The target was the ferredoxin subunit of a non-heme iron oxygenase, and the binder was a nanobody.

Target sequence: MQWHFVAILEDIEEDDVMRVNVENIPIAIYRLSEGCFATHDICTHAYACLSDGYIENDTVECPLHQGIFHIPTGRPVSGPVSEPLTTYPVKLEGGKVYVGLE

Starting nanobody: ELQLVESGGGLVQAGGSLTVSCAASGFTGDFLLDGWSRQAPGKERELVAGIDAYGPTRYADTVKGRFTISRDNAKNTLYLQMNSLKPEDTAMYYCARMGWNSVNNKIETYWGQGTQVTVSG

The predicted pose of the binder on its target:
């Protein structure tokens, strides 16, 4: 597990998402009321980025075909999506957001 | 500029096999994901298969076990091997590339013009 600094927490608005590129992996970083989470940014159903999608509570809706995923687990919730998103560990230290990669 | 050109489409009998390919030219940066989508008459375009630059392959449930995506980096060419073809696989097949634009921090998707696959049964 290698930790990568990806963002300052205050640069991510609450209930919002920021896209980062970590070792050529597009990753969506979500700041939710229950904490920060990370998933692969590319929707499993379509050529669309979840960081361009819509957050409601702890779900994100893909902007293209309206598939919905549970952010903390990556599990598909509804719509045409059936495959889960990859999730990544997140830790916060001193207002900095880190993502863990293998 | 990046151009994606599909080829290899055609008419094939049900149960048959076909390989379609997508040649990329004008590529000058890193890509994030290459893939294939298809659009049948009267239906929405659907993802068929994808291959991440750094991650696993992905397949639509309807093609798992029958289709295989692969990439030849030296030739800058993406392939889709289609086996056990069914009439339902009849569609225009498009290749796509998602790439990172580091200048504006945006991900852009580029599409080819498509190659027709027709499966007669």

Numbering runs sequentially along each chain, without an antibody scheme. All structures and outcomes here were computed, and none has been checked by experiment.

The site centred on the target's H40 and the loop from D41 to C49, flanked by R19 to N21, N24 to P26, H65, S82 and E83. Target Y47 was surrounded by the nanobody's L33, L47, A96, M98 and W111, while W100 and I107 of CDR3 lay against target R19. Each design was made from the best so far, the baseline, and compared with it.

## Design 1: D34->S

With D34->S in CDR1, predicted binding was stronger, and this became the baseline. The aspartate had made no lasting contact and the serine only grazed target Y47, but the nanobody's L47 gained a main-chain hydrogen bond to target H45. Removing a charge beside the hydrophobic pocket for Y47 probably made that region easier to bury.

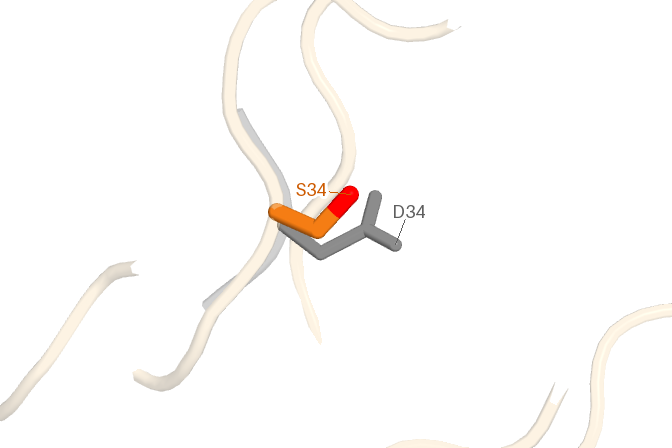
D34->S, with the old side chain gray and the new one orange; target residues, blue in the close-ups, are too distant to appear here. Each close-up shows one of several predicted models, with close polar atoms joined by dashes; some don't hold up in repeat predictions, and the text doesn't count them.

## Design 2: A53->S and M98->W

Pairing A53->S in CDR2 with M98->W in CDR3 scored far below the baseline. A53 had rested against target N24, and M98 against I42 and Y47. The variant could not be placed reliably. A rigid indole may not fit where a flexible methionine did, though the mutations were not separated.

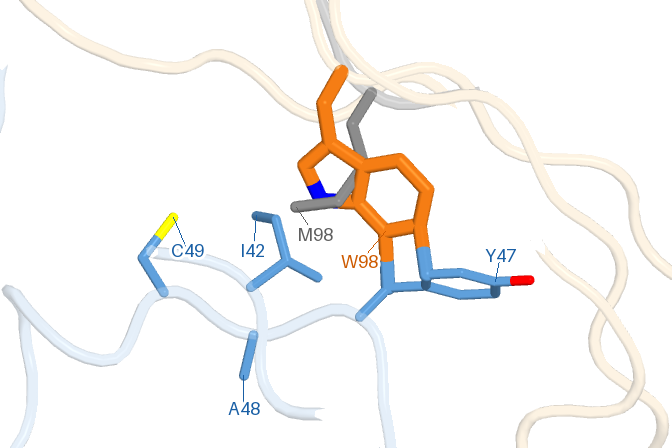
M98->W beside target I42, Y47, A48 and C49.

## Design 3: A53->S and W100->Y

A53->S with W100->Y in CDR3 gave a large predicted loss. W100 had covered the target strand at R19, V20 and N21, which a smaller ring might span less well. With no dependable model of the new complex, that remained a guess.

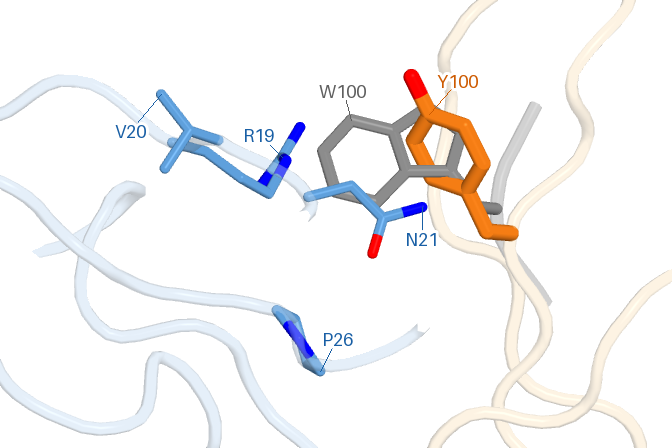
W100->Y with target R19, V20, N21 and P26.

## Design 4: A53->S and R58->S

The modelled interface deteriorated sharply with A53->S and R58->S, both in CDR2. R58 had hydrogen-bonded to target H40, and serine probably lacked the reach to replace it. The binding arrangement was too uncertain to reveal any new contacts.

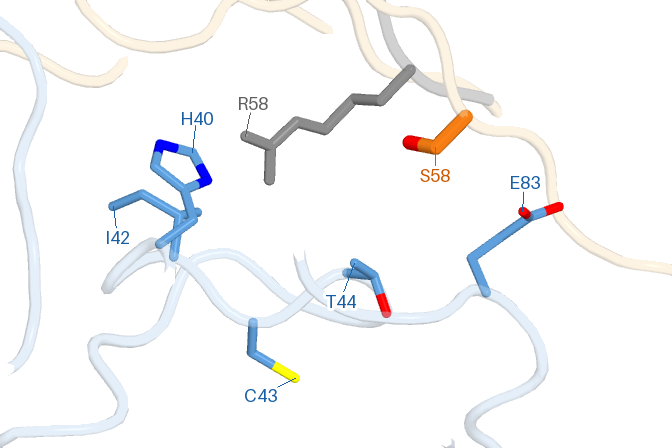
R58->S near target H40, I42, C43, T44 and E83.

## Design 5: A96->L and I107->Y

Two CDR3 mutations, A96->L and I107->Y, made predicted binding much weaker. A96 had touched target Y47, and I107 had lain against R19 and C49. No credible complex emerged. Both replacements added bulk where the surfaces already met, so either could have caused crowding.

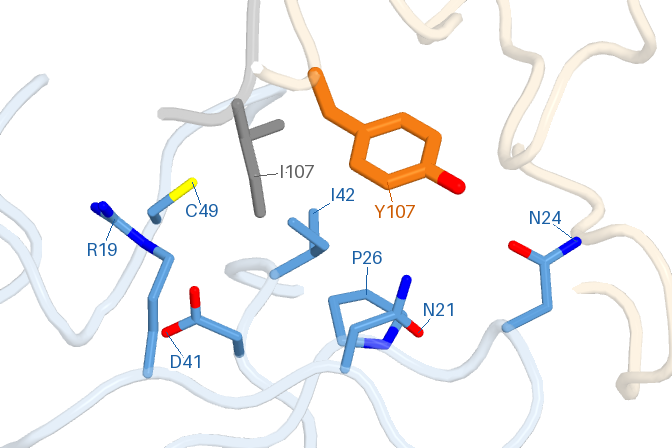
I107->Y overlaid on the baseline pose, with target residues including R19, I42 and C49.

## Design 6: Y54->D and R58->V

The CDR2 pair Y54->D and R58->V also scored far below the baseline. It removed both the ring that leaned on target I25 and the arginine that bonded to H40, and the nanobody's position became uncertain. Valine's side chain cannot form a hydrogen bond, which may have been part of the cost.

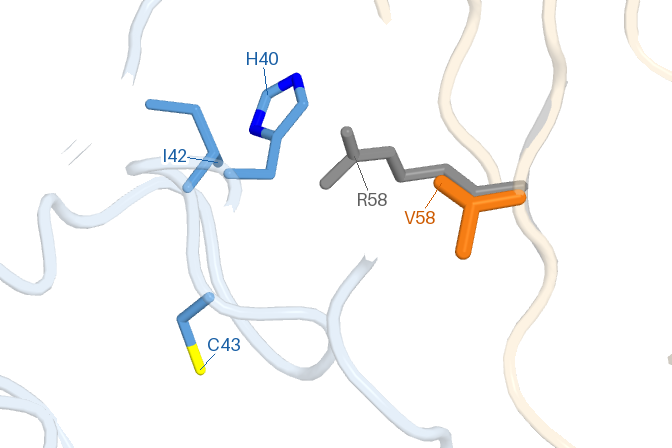
R58->V superposed on the baseline pose, near target H40, I42 and C43.

## Design 7: A96->Y and M98->W

A large predicted loss followed A96->Y with M98->W. Both original residues lined the pocket for target Y47, with M98 also meeting I42. The variant had no well-defined placement, perhaps because the added rings took up space that the target's tyrosine needed.

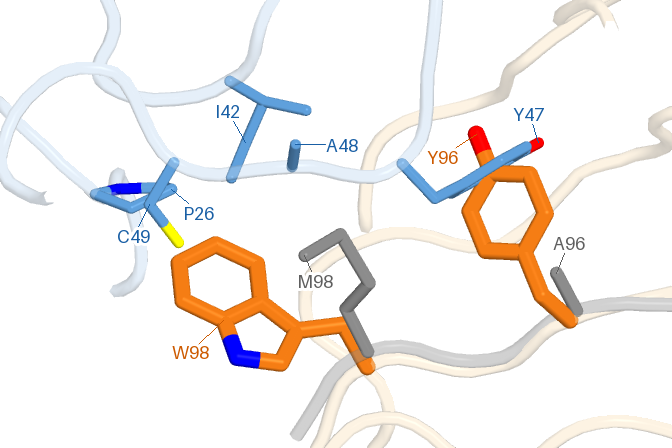
A96->Y and M98->W laid onto the baseline pose, with target P26, I42, Y47, A48 and C49.

## Design 8: L33->I

L33->I alone, in CDR1, left predicted binding far weaker. Leucine had contacted target I42 and Y47, whereas its isomer yielded no trustworthy complex. Since the two are alike in size and hydrophobicity, shape was the likely issue: isoleucine branches closer to the backbone.

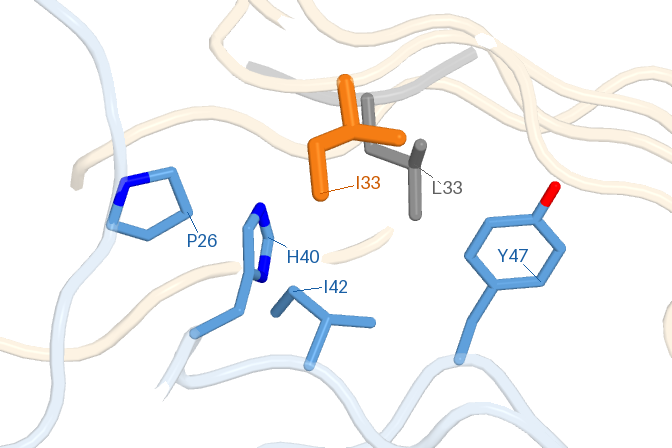
L33->I among target P26, H40, I42 and Y47.

## Design 9: A53->S and K106->Q

A53->S with K106->Q in CDR3 produced a large predicted gain, and both were carried forward. Where alanine had simply touched target N24, serine hydrogen-bonded to its backbone and side chain. K106 had only skimmed target R19, while glutamine formed a hydrogen bond with it and presumably relieved repulsion between positive charges.

Neither mutation could be credited alone. The result did suggest that the losses in designs 2 to 4 came from the partners of A53->S.

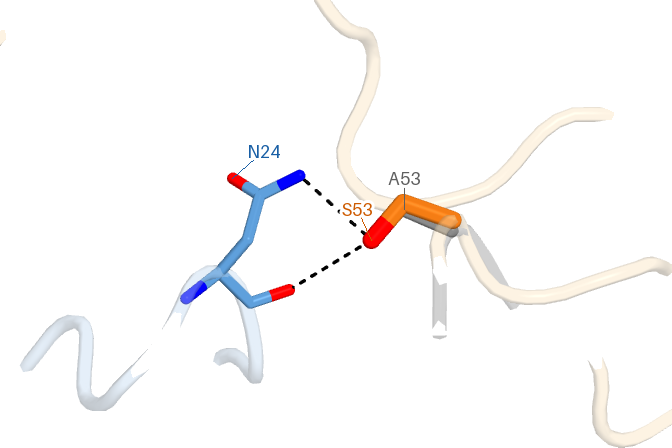
A53->S next to target N24.

## Design 10: L32->V and Y54->D

L32->V in CDR1 with Y54->D scored about level with the baseline, which was kept. V32 still met target N24 and P26, and D54 still met I25. Elsewhere, the nanobody's R58 gained a bond to the backbone of target C43, and S53 and W100 added packing, but E44 lost target H65 and L47 lost its bond to H45. Position 54 apparently needed no ring, making R58->V the likelier problem in design 6.

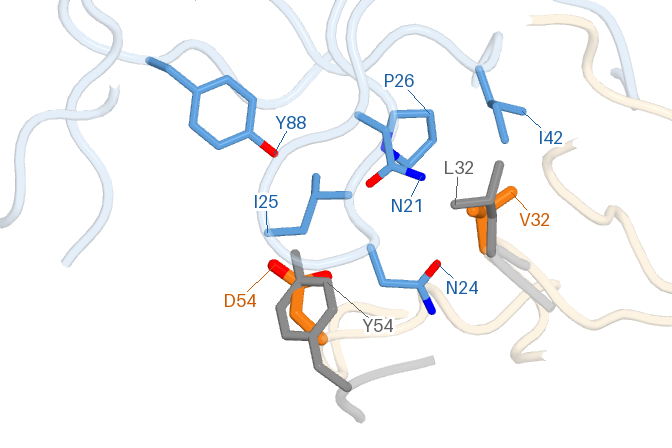
L32->V and Y54->D with target residues including N24, I25 and P26.

## Design 11: G35->I

With G35->I in CDR1, the modelled interface deteriorated severely. Isoleucine pressed against target Y47, which glycine had hardly reached, but the nanobody's W36 lost its backbone hydrogen bond to that tyrosine and E44 let go of target H65. The new side chain probably nudged Y47 out of its preferred position.

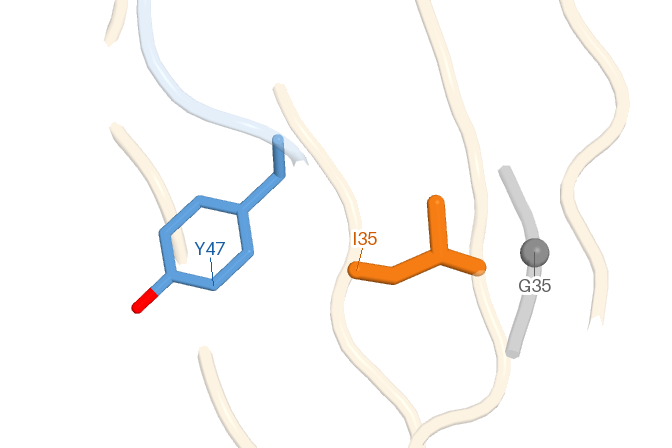
G35->I beside target Y47.

## Design 12: D52->H and N105->E

D52->H in CDR2 plus N105->E in CDR3 scored far below the baseline. D52 had hydrogen-bonded to target H40, and N105 had made a backbone hydrogen bond with R19. The variant could not be positioned with any certainty. A backbone bond can survive a substitution, so losing the carboxylate at H40 seemed the likelier cause, though it was not isolated.

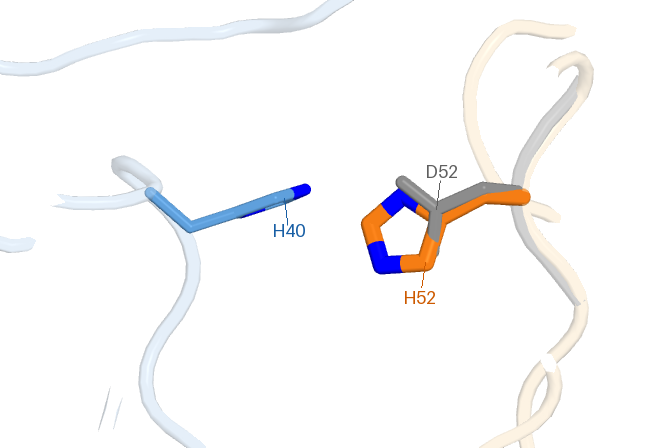
D52->H placed on the baseline pose, facing target H40.

## Design 13: F31->Y

Predicted binding was weaker with F31->Y in CDR1. Phenylalanine had only brushed target N24, and tyrosine made a backbone hydrogen bond to it. The contacts did not explain the loss.

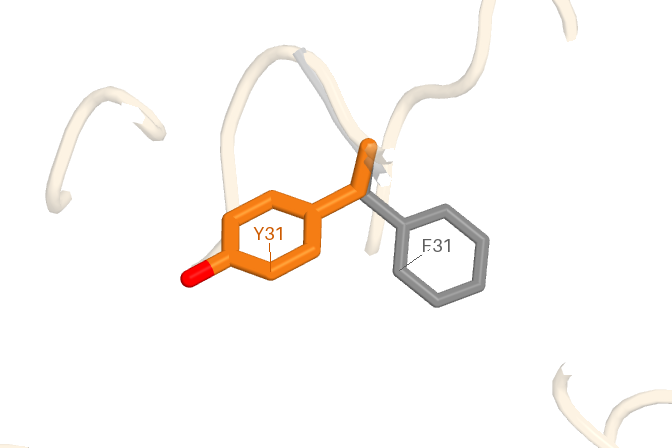
F31->Y, with no target residue near enough to be drawn.

## Design 14: L33->V

L33->V scored below the baseline. The shorter side chain touched target P26 in place of I42 and Y47, and the hydrogen bonds from the nanobody's W36 to Y47 and from D61 to S82 disappeared. Together with the isoleucine result, this suggested that early branching suited the position poorly.

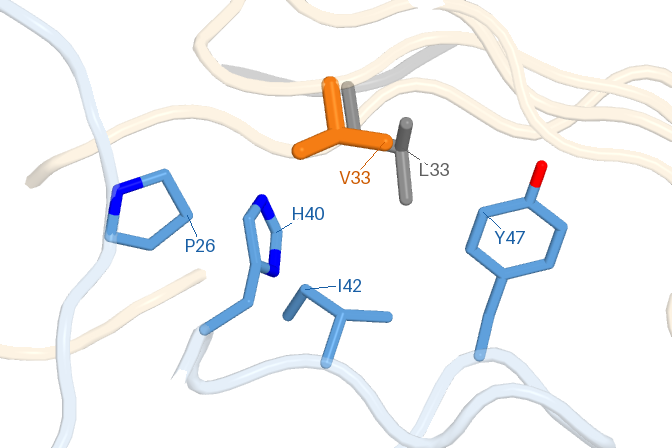
L33->V with target P26, H40, I42 and Y47.

## Design 15: L32->V and N104->D

Combining L32->V with N104->D in CDR3 brought a predicted loss. V32 kept its contacts with target N24 and P26, and neither residue at 104 engaged the target steadily. The nanobody's R58 and W100 gained hydrogen bonds to C43 and N24, but L47 and S53 lost bonds to H45 and N24, and E44 lost its packing against H65. This reshuffling did not clearly implicate either mutation.

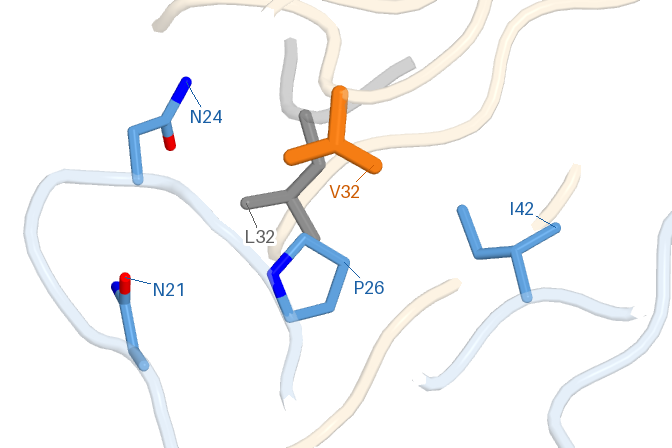
L32->V near target N21, N24, P26 and I42.

## Design 16: W100->T and T109->F

Predicted binding fell steeply with W100->T and T109->F in CDR3. T109 had been at the fringe of target Y47, and W100 had spread across R19 to N21. No reliable complex was obtained. Threonine probably could not replace the broad indole face, although phenylalanine might also have crowded Y47.

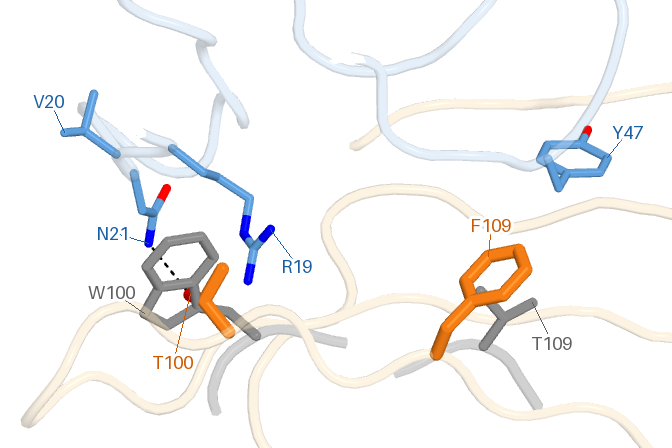
W100->T and T109->F with target R19, V20, N21 and Y47.

## Design 17: Y54->N and G99->D

The modelled interface improved with Y54->N in CDR2 and G99->D in CDR3, and this became the baseline. Asparagine kept the contact with target I25, and position 99 had no persistent partner before or after. The nanobody's D52 gained packing against target H40, while D61 lost its bond to S82. These small shifts did not clearly account for the gain.

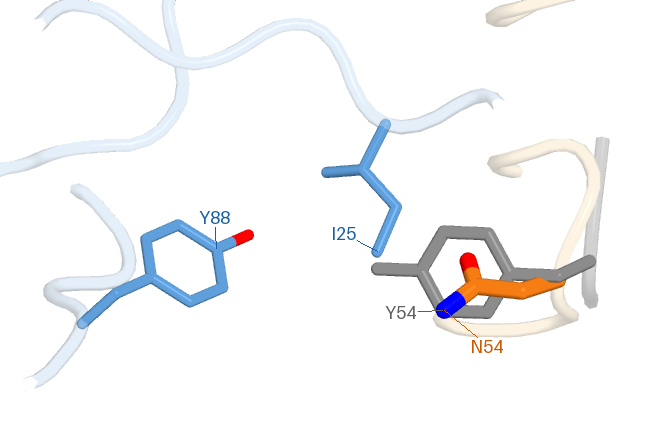
Y54->N beside target I25 and Y88.

## Design 18: L33->F and G50->K

L33->F with G50->K in CDR2 scored far below the baseline. Phenylalanine still met target I42 and Y47, and lysine lay against Y47, which glycine had scarcely touched. The nanobody's R58 picked up target T44, but S37, D52 and N54 lost their packing on Y47, H40 and I25, respectively. Extra bulk from either mutation may have pushed the neighbouring surfaces apart.

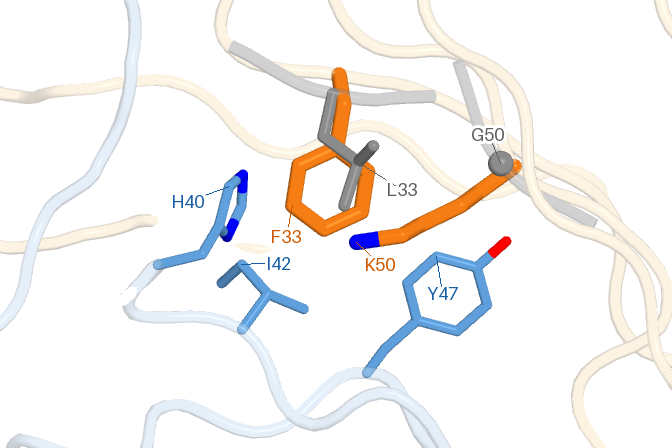
L33->F and G50->K with target H40, I42 and Y47.

## The best design and what the target wants

Design 17 was the best overall and scored far above the start, carrying D34->S, A53->S, Y54->N, G99->D and K106->Q. Its interface was predicted with confidence.

Final nanobody: ELQLVESGGGLVQAGGSLTVSCAASGFTGDFLLSGWSRQAPGKERELVAGIDSNGPTRYADTVKGRFTISRDNAKNTLYLQMNSLKPEDTAMYYCARMDWNSVNNQIETYWGQGTQVTVSG

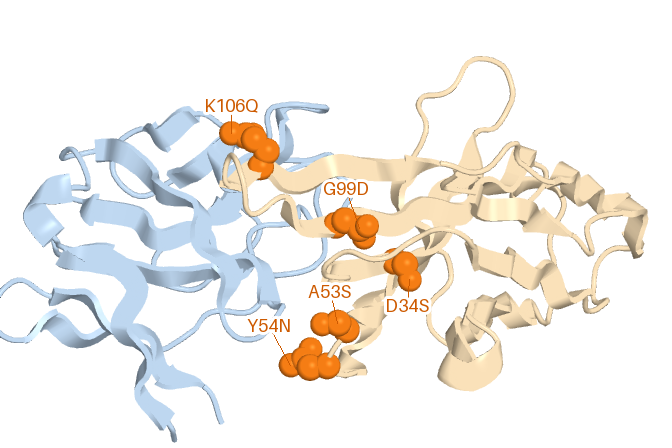
The final complex, with the target pale blue, the nanobody pale orange and side chains that differ from the start as orange spheres.

The predictions favor a closely fitted pocket for target Y47, lined by the binder's L33, L47, A96, M98 and W111, with backbone hydrogen bonds from W36 and A49. They prefer leucine at 33, serine over aspartate at 34, and glycine at 35. Added bulk here is best avoided: every design that enlarged 35, 50, 96 or 98 scored far lower, although only 35 was tested alone.

Around that pocket, they favor a broad tryptophan at 100 over the target's R19 to N21 strand, and matched polar partners: D52 and R58 for target H40, serine at 53 for N24, and neutral glutamine at 106 for R19. These preferences rest on paired mutations, so they are less certain individually. Position 54 appears tolerant of smaller polar residues. Overall, the models favor leaving room for Y47 and refining the hydrogen bonds around it.